A glutamate partway along a helix of the target is where this binder's second loop makes its hydrogen bonds. The target is the signal recognition particle protein Srp19 from a Bathyarchaeota archaeon, possibly a single domain of it; the binder is a nanobody. Every structure and binding outcome below was computed by a structure prediction model, not measured.

Target, Srp19: MRKKRRLVFWPAYFESNNTRGEGRRVPKAQAIRSVSIGELYRAAEELELNPELKPSSAYTKKPWDRTGSVIVNKAKSKTLTTTEIASRIRSNRSKR

Starting nanobody: EVQLVESGGGLVQAGGSLRLSCVASGIGANVEIAAWYRQPPGNERDWVATISSRSTKYADSVKGRFTVSRDNAKNTLYLQMNSLEPEDTATYYCWDLFRNIWGQGTLVTVSS

Structure prediction before any mutation:
């Protein structure tokens, strides 16, 4: 019986101010400055990924100092999905 | 600066209802995407519900009992909680996902 795969995305994956060691998962040229969890969630909704929010485990002491994460069902590779989300966030910012 | 303030918490008997409010204040205080979370005593914070312009989603544990809504004219989010159970005892927080800011929470205690 095959289990359903889930992908997890953090705002840090897309953050231009992060190094790759700090969690950035896209090239800096494709990254976004000061990306918010809301922008990530909106992009995932617009790509029809049916996102779910999940709180960070680090919230137990300072719940407002950490971002959450967005969980989607895997439809494409994580690399391709990451690129599509980053592109959508950039597009959304340019539309104003 | 935008701030979120939760209210409406209190002590209620099992089977009862409460309505929580989350008011966003400050210049430009509109809330586009928001969520309610709760933290039971001594436990990690759990997702309760998310509201966006496109959808409203609920944790399985609260579906059918809780309803999230908003009043954009007042920059206020609501969480209507019906058929409360002792397991719903927690501090309830609202979260503006776009600004990544949280309220300070409102305590809900459900007695058996």
């Amino acid at each position: 019986m095959r289990k359903k795969r889930r992908l997890v995305f953090w705002p840090a994956y897309f953050e231009s101010n992060n190094t790759r060691g700090e969690g950035r998962r896209v090239p800096k040229a494709q990254a976004i400055r000061s990306v918010s969890i809301g922008e990530l969630y909106r992009a995932a909704e617009e790509l029809e990924l049916n996102p779910e929010l999940k709180p960070s485990s680090a919230y137990t002491k300072k719940p407002w100092d950490r971002t959450g994460s967005v969980i989607v069902n895997k439809a494409k590779s994580k690399t391709l999905t990451t690129t599509e989300i980053a592109s959508r966030i950039r597009s959304n910012r340019s539309k104003r | 600066e935008v701030q979120l303030v939760e209210s409406g918490g209190g002590l209620v008997q099992a089977g009862g209802s409460l309505r929580l409010s989350c008011v966003a204040s400050g210049i430009g205080a509109n809330v586009e995407i928001a969520a309610w979370y709760r933290q039971p005593p001594g436990n990690e914070r759990d997702w309760v519900a998310t509201i966006s312009s496109r959808s409203t989603k609920y944790a399985d544990s609260v579906k059918g009992r809780f309803t999230v809504s908003r009043d954009n004219a007042k920059n206020t989010l609501y969480l209507q909680m019906n058929s409360l159970e002792p397991e719903d005892t927690a501090t309830y927080y609202c979260w503006d996902l776009f600004r990544n800011i949280w309220g300070q929470g409102t305590l809900v205690t459900v007695s058996s």

Residues are numbered sequentially along each chain. The glutamate is Glu45, with Tyr41 and Arg42 on the same helix. Each candidate is compared with the working design, the best so far.

Q: The first candidate carries two substitutions, glutamate 32 to tryptophan in CDR1 and serine 52 to phenylalanine in CDR2. Glu32 forms a salt bridge with target Arg42, and Ser52 hydrogen-bonds target Glu45. What happens to binding?

A: Predicted affinity is lower, and the starting design stays. The model finds no placement sure enough to read new contacts from. A likely reason is that neither large aromatic can replace the salt bridge to Arg42.

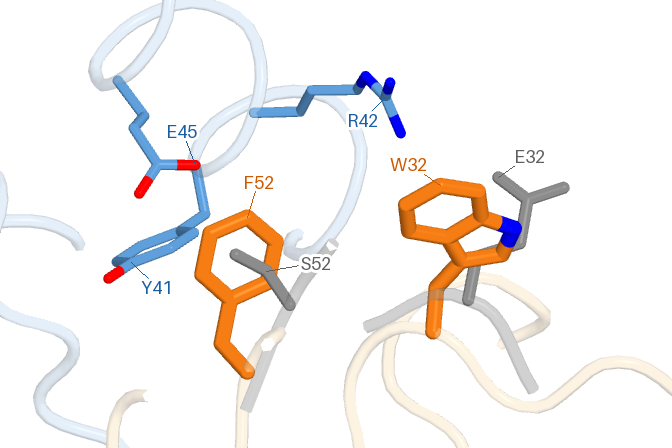
Glutamate 32 to tryptophan and serine 52 to phenylalanine, with the old side chains gray, the new ones orange and target Tyr41, Arg42 and Glu45 blue. The close-ups each come from a single predicted structure, whose polar contacts are dashed; a bond that most other predictions lack is treated as absent in the text.

Q: Now glutamate 32 to lysine is paired with tryptophan 95 to valine in CDR3. Glu32 still pairs with target Arg42, while Trp95 lies against target Ile37. Up or down?

A: The working design is unchanged, because predicted affinity is lower. Again the modelled pose is too uncertain to give contacts. Lysine probably repels Arg42, though the pair cannot show which substitution matters more.

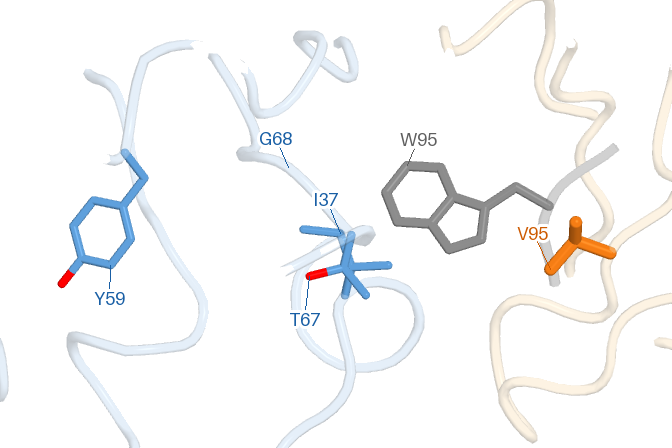
Glutamate 32 to lysine is paired here with the substitution drawn, tryptophan 95 to valine, near target Ile37, Tyr59, Thr67 and Gly68.

Q: A single substitution comes next: leucine 97 to glutamate, in CDR3. Leu97 packs against target Ile37, Gly38, Tyr41 and Leu53, and its backbone bonds to that of Gly38. How does glutamate do there?

A: Much lower predicted affinity, so leucine stays. The new contacts cannot be trusted. The probable cause is a negative charge placed among mostly nonpolar neighbors.

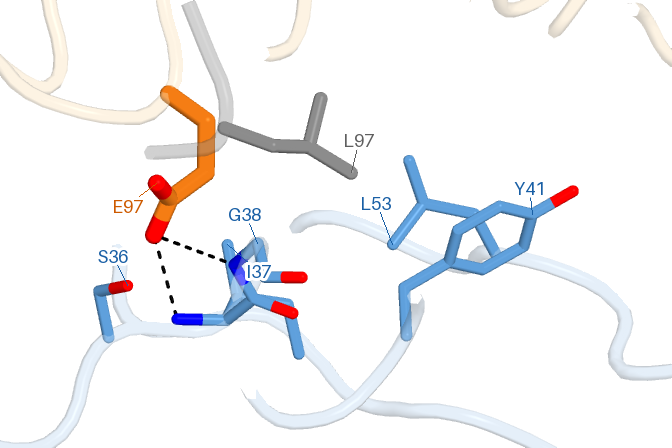
Leucine 97 to glutamate, with target Ser36, Ile37, Gly38, Tyr41 and Leu53.

Q: Two CDR2 serines change together, serine 52 to glycine and serine 55 to arginine. Both hydrogen-bond target Glu45. Does the loop gain or lose?

A: Predicted affinity is higher, and both substitutions join the working design. Gly52 and Arg55 themselves make only light contact with the target. Instead, Ser53 now hydrogen-bonds Glu45 through both backbone and side chain, and Arg54 does so through its backbone. Arginine's positive charge near an acidic patch may help, but the two changes are not separated.

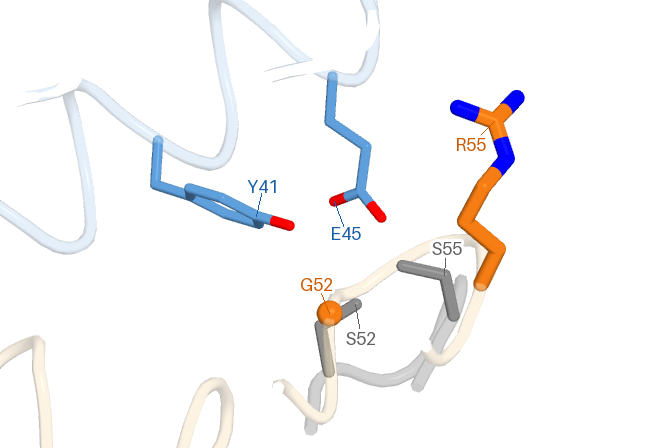
Serine 52 to glycine and serine 55 to arginine, with target Tyr41 and Glu45.

Q: What follows from lysine 57 to arginine, at the end of CDR2? Lys57 hydrogen-bonds target Asn50 and the backbone of Pro51.

A: Lower predicted affinity; lysine is kept. Arg57 holds both hydrogen bonds and adds a salt bridge with target Glu52, and Arg55 gains a hydrogen bond to Asn50. However, Leu97 no longer packs on Tyr41, and that lost nonpolar contact may outweigh the gains.

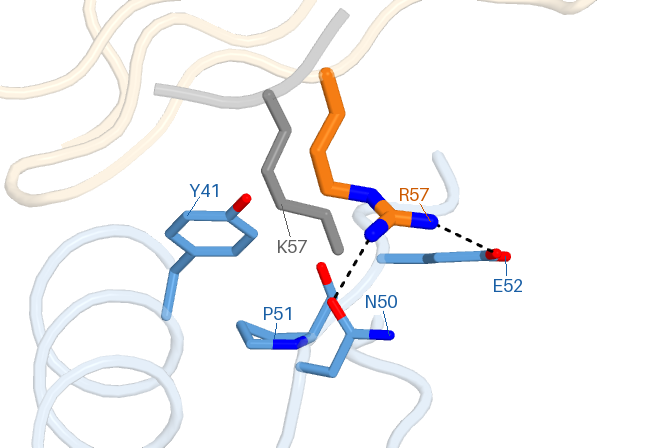
Lysine 57 to arginine, with target Tyr41, Asn50, Pro51 and Glu52.

Q: Three CDR2 substitutions arrive at once: glycine 52 to asparagine, arginine 54 to tyrosine and lysine 57 to threonine. Gly52 sits lightly near target Tyr41 and Glu45, Arg54 packs on Glu45 and Glu46 and bonds Glu45 through its backbone, and Lys57 bonds Asn50 and Pro51. What is the result?

A: Predicted affinity is much lower, and none is carried forward. No dependable contacts emerge. The set removes two positive charges facing an acidic surface, a plausible cause that cannot be pinned on one position.

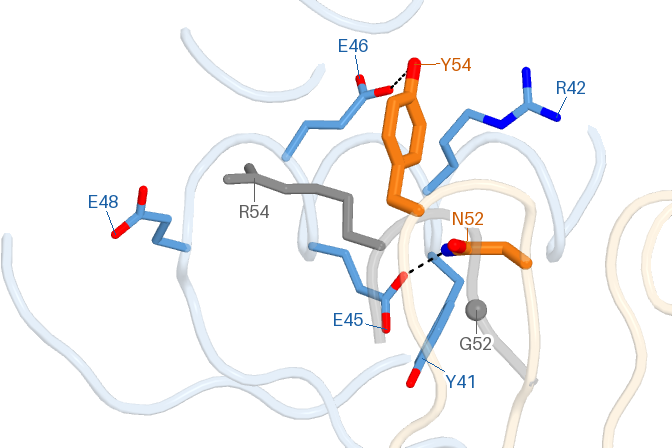
Glycine 52 to asparagine and arginine 54 to tyrosine, with target Tyr41, Arg42, Glu45, Glu46 and Glu48.

Q: Leucine 97 to isoleucine keeps the side chain nonpolar and equal in size. Leu97 still packs on target Ile37, Gly38, Tyr41 and Leu53. Is isoleucine an equivalent?

A: Not in this model: predicted affinity is much lower, and leucine remains. With no reliable pose, the contacts explain nothing. Since size and polarity match, the different branching may be what matters.

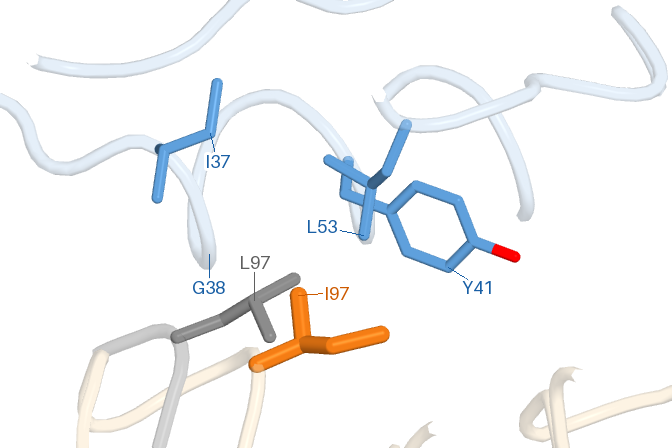
Leucine 97 to isoleucine, with target Ile37, Gly38, Tyr41 and Leu53.

Q: Threonine 50 to methionine puts a longer, less polar side chain in CDR2. Thr50 packs on target Tyr41 and Leu53. Does more reach matter?

A: Met50 touches the same two residues, yet predicted affinity is lower and threonine stays. The contacts do not explain the drop.

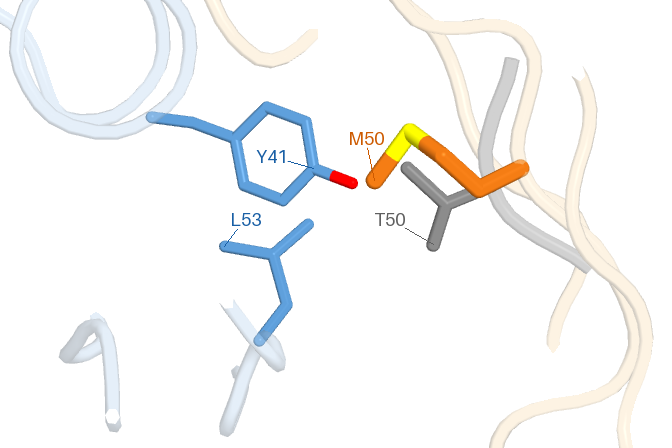
Threonine 50 to methionine, with target Tyr41 and Leu53.

Q: The next candidate combines glycine 52 to isoleucine, lysine 57 to arginine and, in CDR3, phenylalanine 98 to valine. Gly52 makes only light contact, Lys57 bonds target Asn50 and Pro51, and Phe98 packs on Gly38, Glu39 and Arg42. Where does this lead?

A: To higher predicted affinity, and all three substitutions are carried forward. Ile52 packs on Tyr41, Arg42 and Glu45. Arg57 now forms a salt bridge with Glu45, as does Arg55, while Val98 barely meets Ser36 and Gly38. Ser53 loses its bonds to Glu45, and Ile33 moves from Tyr41 to Gly38. The added charge pairing likely helps, though credit belongs to the group.

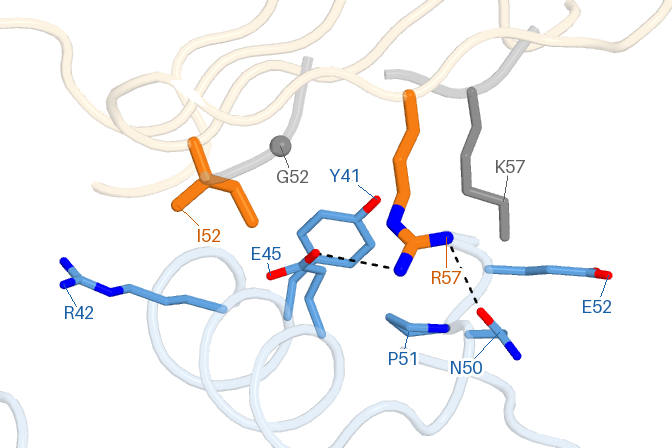
Glycine 52 to isoleucine and lysine 57 to arginine, with target Tyr41, Arg42, Glu45, Asn50, Pro51 and Glu52.

Q: Consider isoleucine 33 to arginine, isoleucine 52 to threonine and arginine 55 to asparagine. Ile33 packs on target Gly38 and Arg42, Ile52 on Tyr41, Arg42 and Glu45, and Arg55 pairs with Glu45. Better or worse?

A: Much lower predicted affinity; the working design stands. The pose is not clear enough to describe. One likely problem is Arg33 facing the like charge of Arg42.

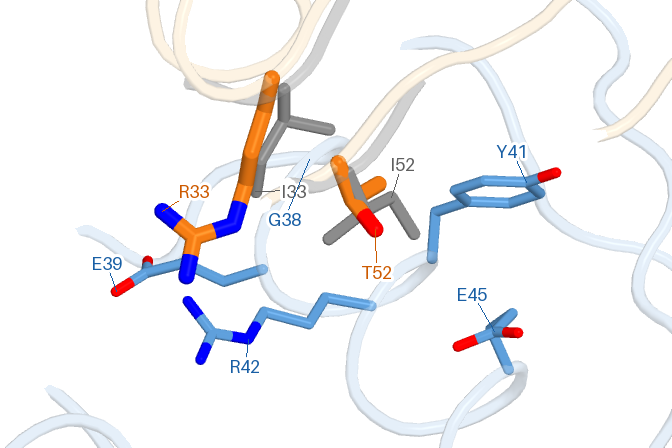
Isoleucine 33 to arginine and isoleucine 52 to threonine, the variant laid onto the earlier design's pose, with target Gly38, Glu39, Tyr41, Arg42 and Glu45.

Q: Arginine 55 to glycine, leucine 97 to alanine and valine 98 to phenylalanine come together. Arg55 pairs with target Glu45, Leu97 fills its nonpolar site, and Val98 makes slight contact. What does the interface do?

A: It shifts, and predicted affinity is much lower, so nothing is kept. Gly55 has no lasting contact. Ala97 keeps its backbone bond to Gly38 but loses its packing, perhaps because it is too small. Phe98 packs on Gly38 and Glu39 and bonds Ser36 through its backbone. Binder Trp47 reaches Pro55, but Thr50 leaves Tyr41 and Ile52 leaves Arg42 and Glu45.

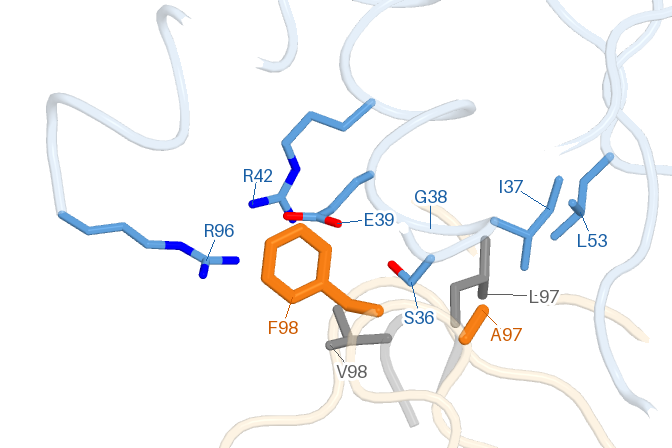
Leucine 97 to alanine and valine 98 to phenylalanine, with target Ser36, Ile37, Gly38, Glu39, Arg42, Leu53 and Arg96.

Q: Isoleucine 52 to methionine, arginine 57 to glutamate and valine 98 to serine form another triple. Ile52 packs on target Tyr41, Arg42 and Glu45, Arg57 pairs with Glu45, and Val98 is nearly idle. What is the outcome?

A: Predicted affinity is much lower, and the triple is dropped. Its contacts cannot be resolved. Reversing the charge at 57 probably sets glutamate against Glu45.

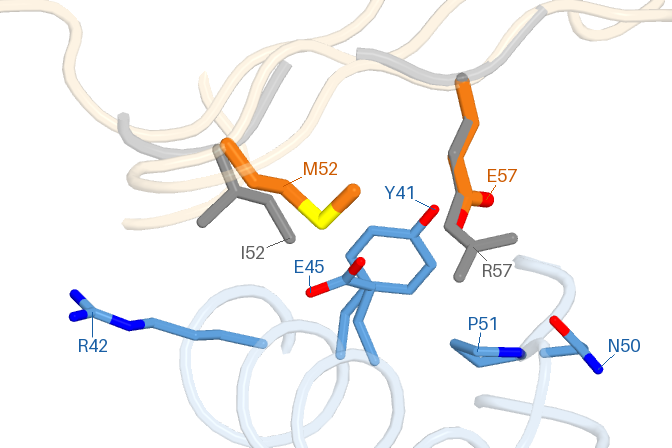
Isoleucine 52 to methionine and arginine 57 to glutamate, the variant laid onto the earlier design's pose, with target Tyr41, Arg42, Glu45, Asn50 and Pro51.

Q: How do glutamate 32 to methionine, isoleucine 33 to lysine and arginine 57 to serine fare together? Glu32 pairs with target Arg42 and Arg96, Ile33 packs on Gly38 and Arg42, and Arg57 pairs with Glu45.

A: They are set aside, with much lower predicted affinity and no trustworthy pose. Charge is the likely theme: two salt-bridging residues vanish, and a lysine lands near Arg42.

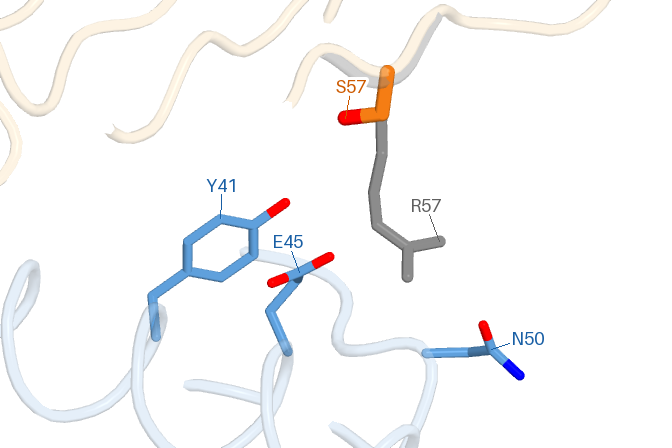
Glutamate 32 to methionine and isoleucine 33 to lysine accompany the substitution drawn, arginine 57 to serine, the variant laid onto the earlier design's pose, with target Tyr41, Glu45 and Asn50.

Q: Arginine 57 to asparagine is joined by tryptophan 95 to phenylalanine. Arg57 pairs with target Glu45, and Trp95 packs on Ile37, Leu53 and Pro55. Can the smaller aromatic hold on?

A: Predicted affinity is lower, and the working design is kept. The pose moves, leaving neither new residue in steady contact. Trp47 gains Pro55, Ile52 gains Leu53, and Leu97 bonds Ser36 through its backbone, but Ile33 and Tyr37 lose their packing. Uncharged asparagine cannot replace the salt bridge, which may contribute.

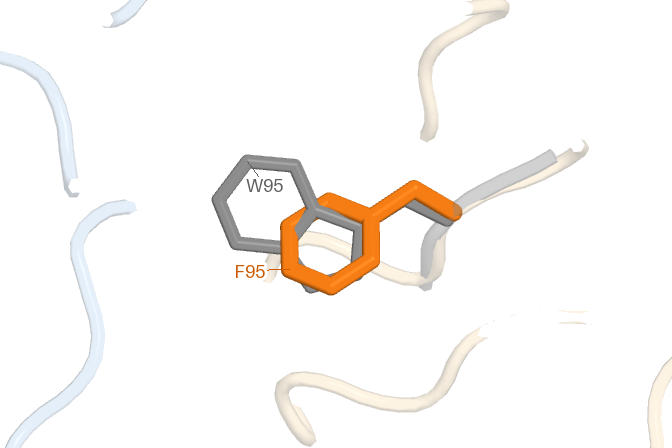
Tryptophan 95 to phenylalanine, the old binder laid onto the new pose, with no target residue close enough to be drawn.

Q: Serine 53 to proline is a lone change in CDR2. In the working design, Ser53 has no steady target contact. Does it matter?

A: It does: predicted affinity is higher, and proline is carried forward. Pro53 packs on Arg42. Arg55 gains a hydrogen bond to the backbone of Glu45 and a salt bridge with Glu48, while Glu32 loses its salt bridge with Arg42. Proline's rigidity may steady the loop.

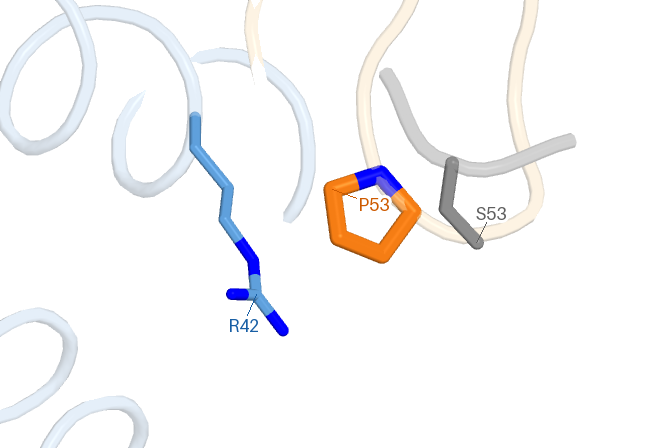
Serine 53 to proline, with target Arg42.

Q: Isoleucine 33 to asparagine, arginine 57 to serine and leucine 97 to asparagine are tried as a set. Ile33 packs on target Gly38 and Arg42, Arg57 pairs with Glu45, and Leu97 packs on Ile37, Gly38, Tyr41 and Leu53. What now?

A: Predicted affinity is much lower, without a usable pose, and the set is rejected. Polar side chains probably suit the nonpolar positions poorly.

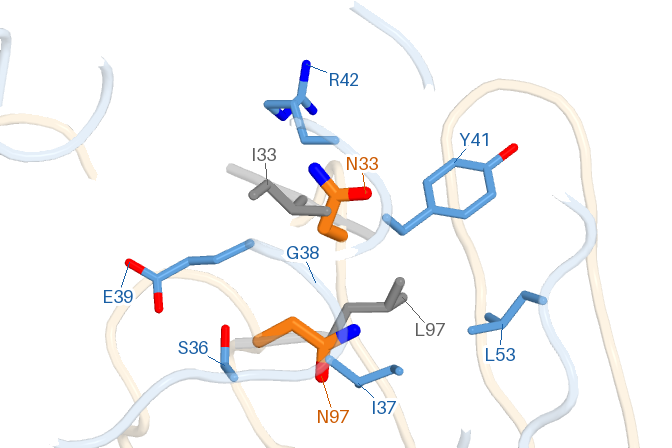
Isoleucine 33 to asparagine and leucine 97 to asparagine, with target Ser36, Ile37, Gly38, Glu39, Tyr41, Arg42 and Leu53.

The best design is therefore the one with proline 53. It differs from the start by isoleucine 52, proline 53, arginine 55, arginine 57 and valine 98, and its predicted affinity is much higher.

Best design: EVQLVESGGGLVQAGGSLRLSCVASGIGANVEIAAWYRQPPGNERDWVATIIPRRTRYADSVKGRFTVSRDNAKNTLYLQMNSLEPEDTATYYCWDLVRNIWGQGTLVTVSS

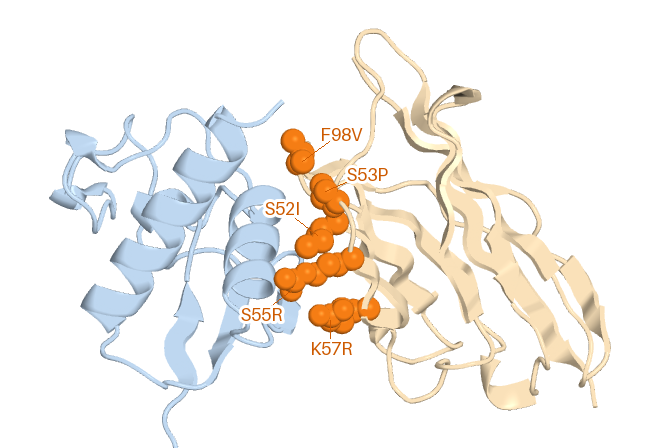
The whole final complex, target pale blue and binder pale orange, with the side chains that differ from the start as orange spheres.

What does this target want from a binder? The predictions favor leucine at 97, packed among Ile37, Gly38, Tyr41 and Leu53. Glutamate and isoleucine each fail there alone, and alanine and asparagine fail in company. Tryptophan at 95 and isoleucine at 33 appear to extend this nonpolar contact, although their replacements were tested only in groups.

Facing Glu45 and Glu48, the predictions favor arginine at 55 and 57. Avoid a negative charge there, but mind the context: arginine 57 lowers predicted affinity alone in an earlier design and succeeds later alongside isoleucine 52 and valine 98. Isoleucine at 52 and proline at 53 complete the loop, with only proline's benefit isolated. Threonine at 50 is best left alone, since methionine does worse.

Near Arg42, positive side chains at 32 or 33 look unwise, though never tested singly. Glutamate 32 remains in the best design without its salt bridge to Arg42, so its value is unclear. Position 98 is also unsettled, because valine arrived with other changes.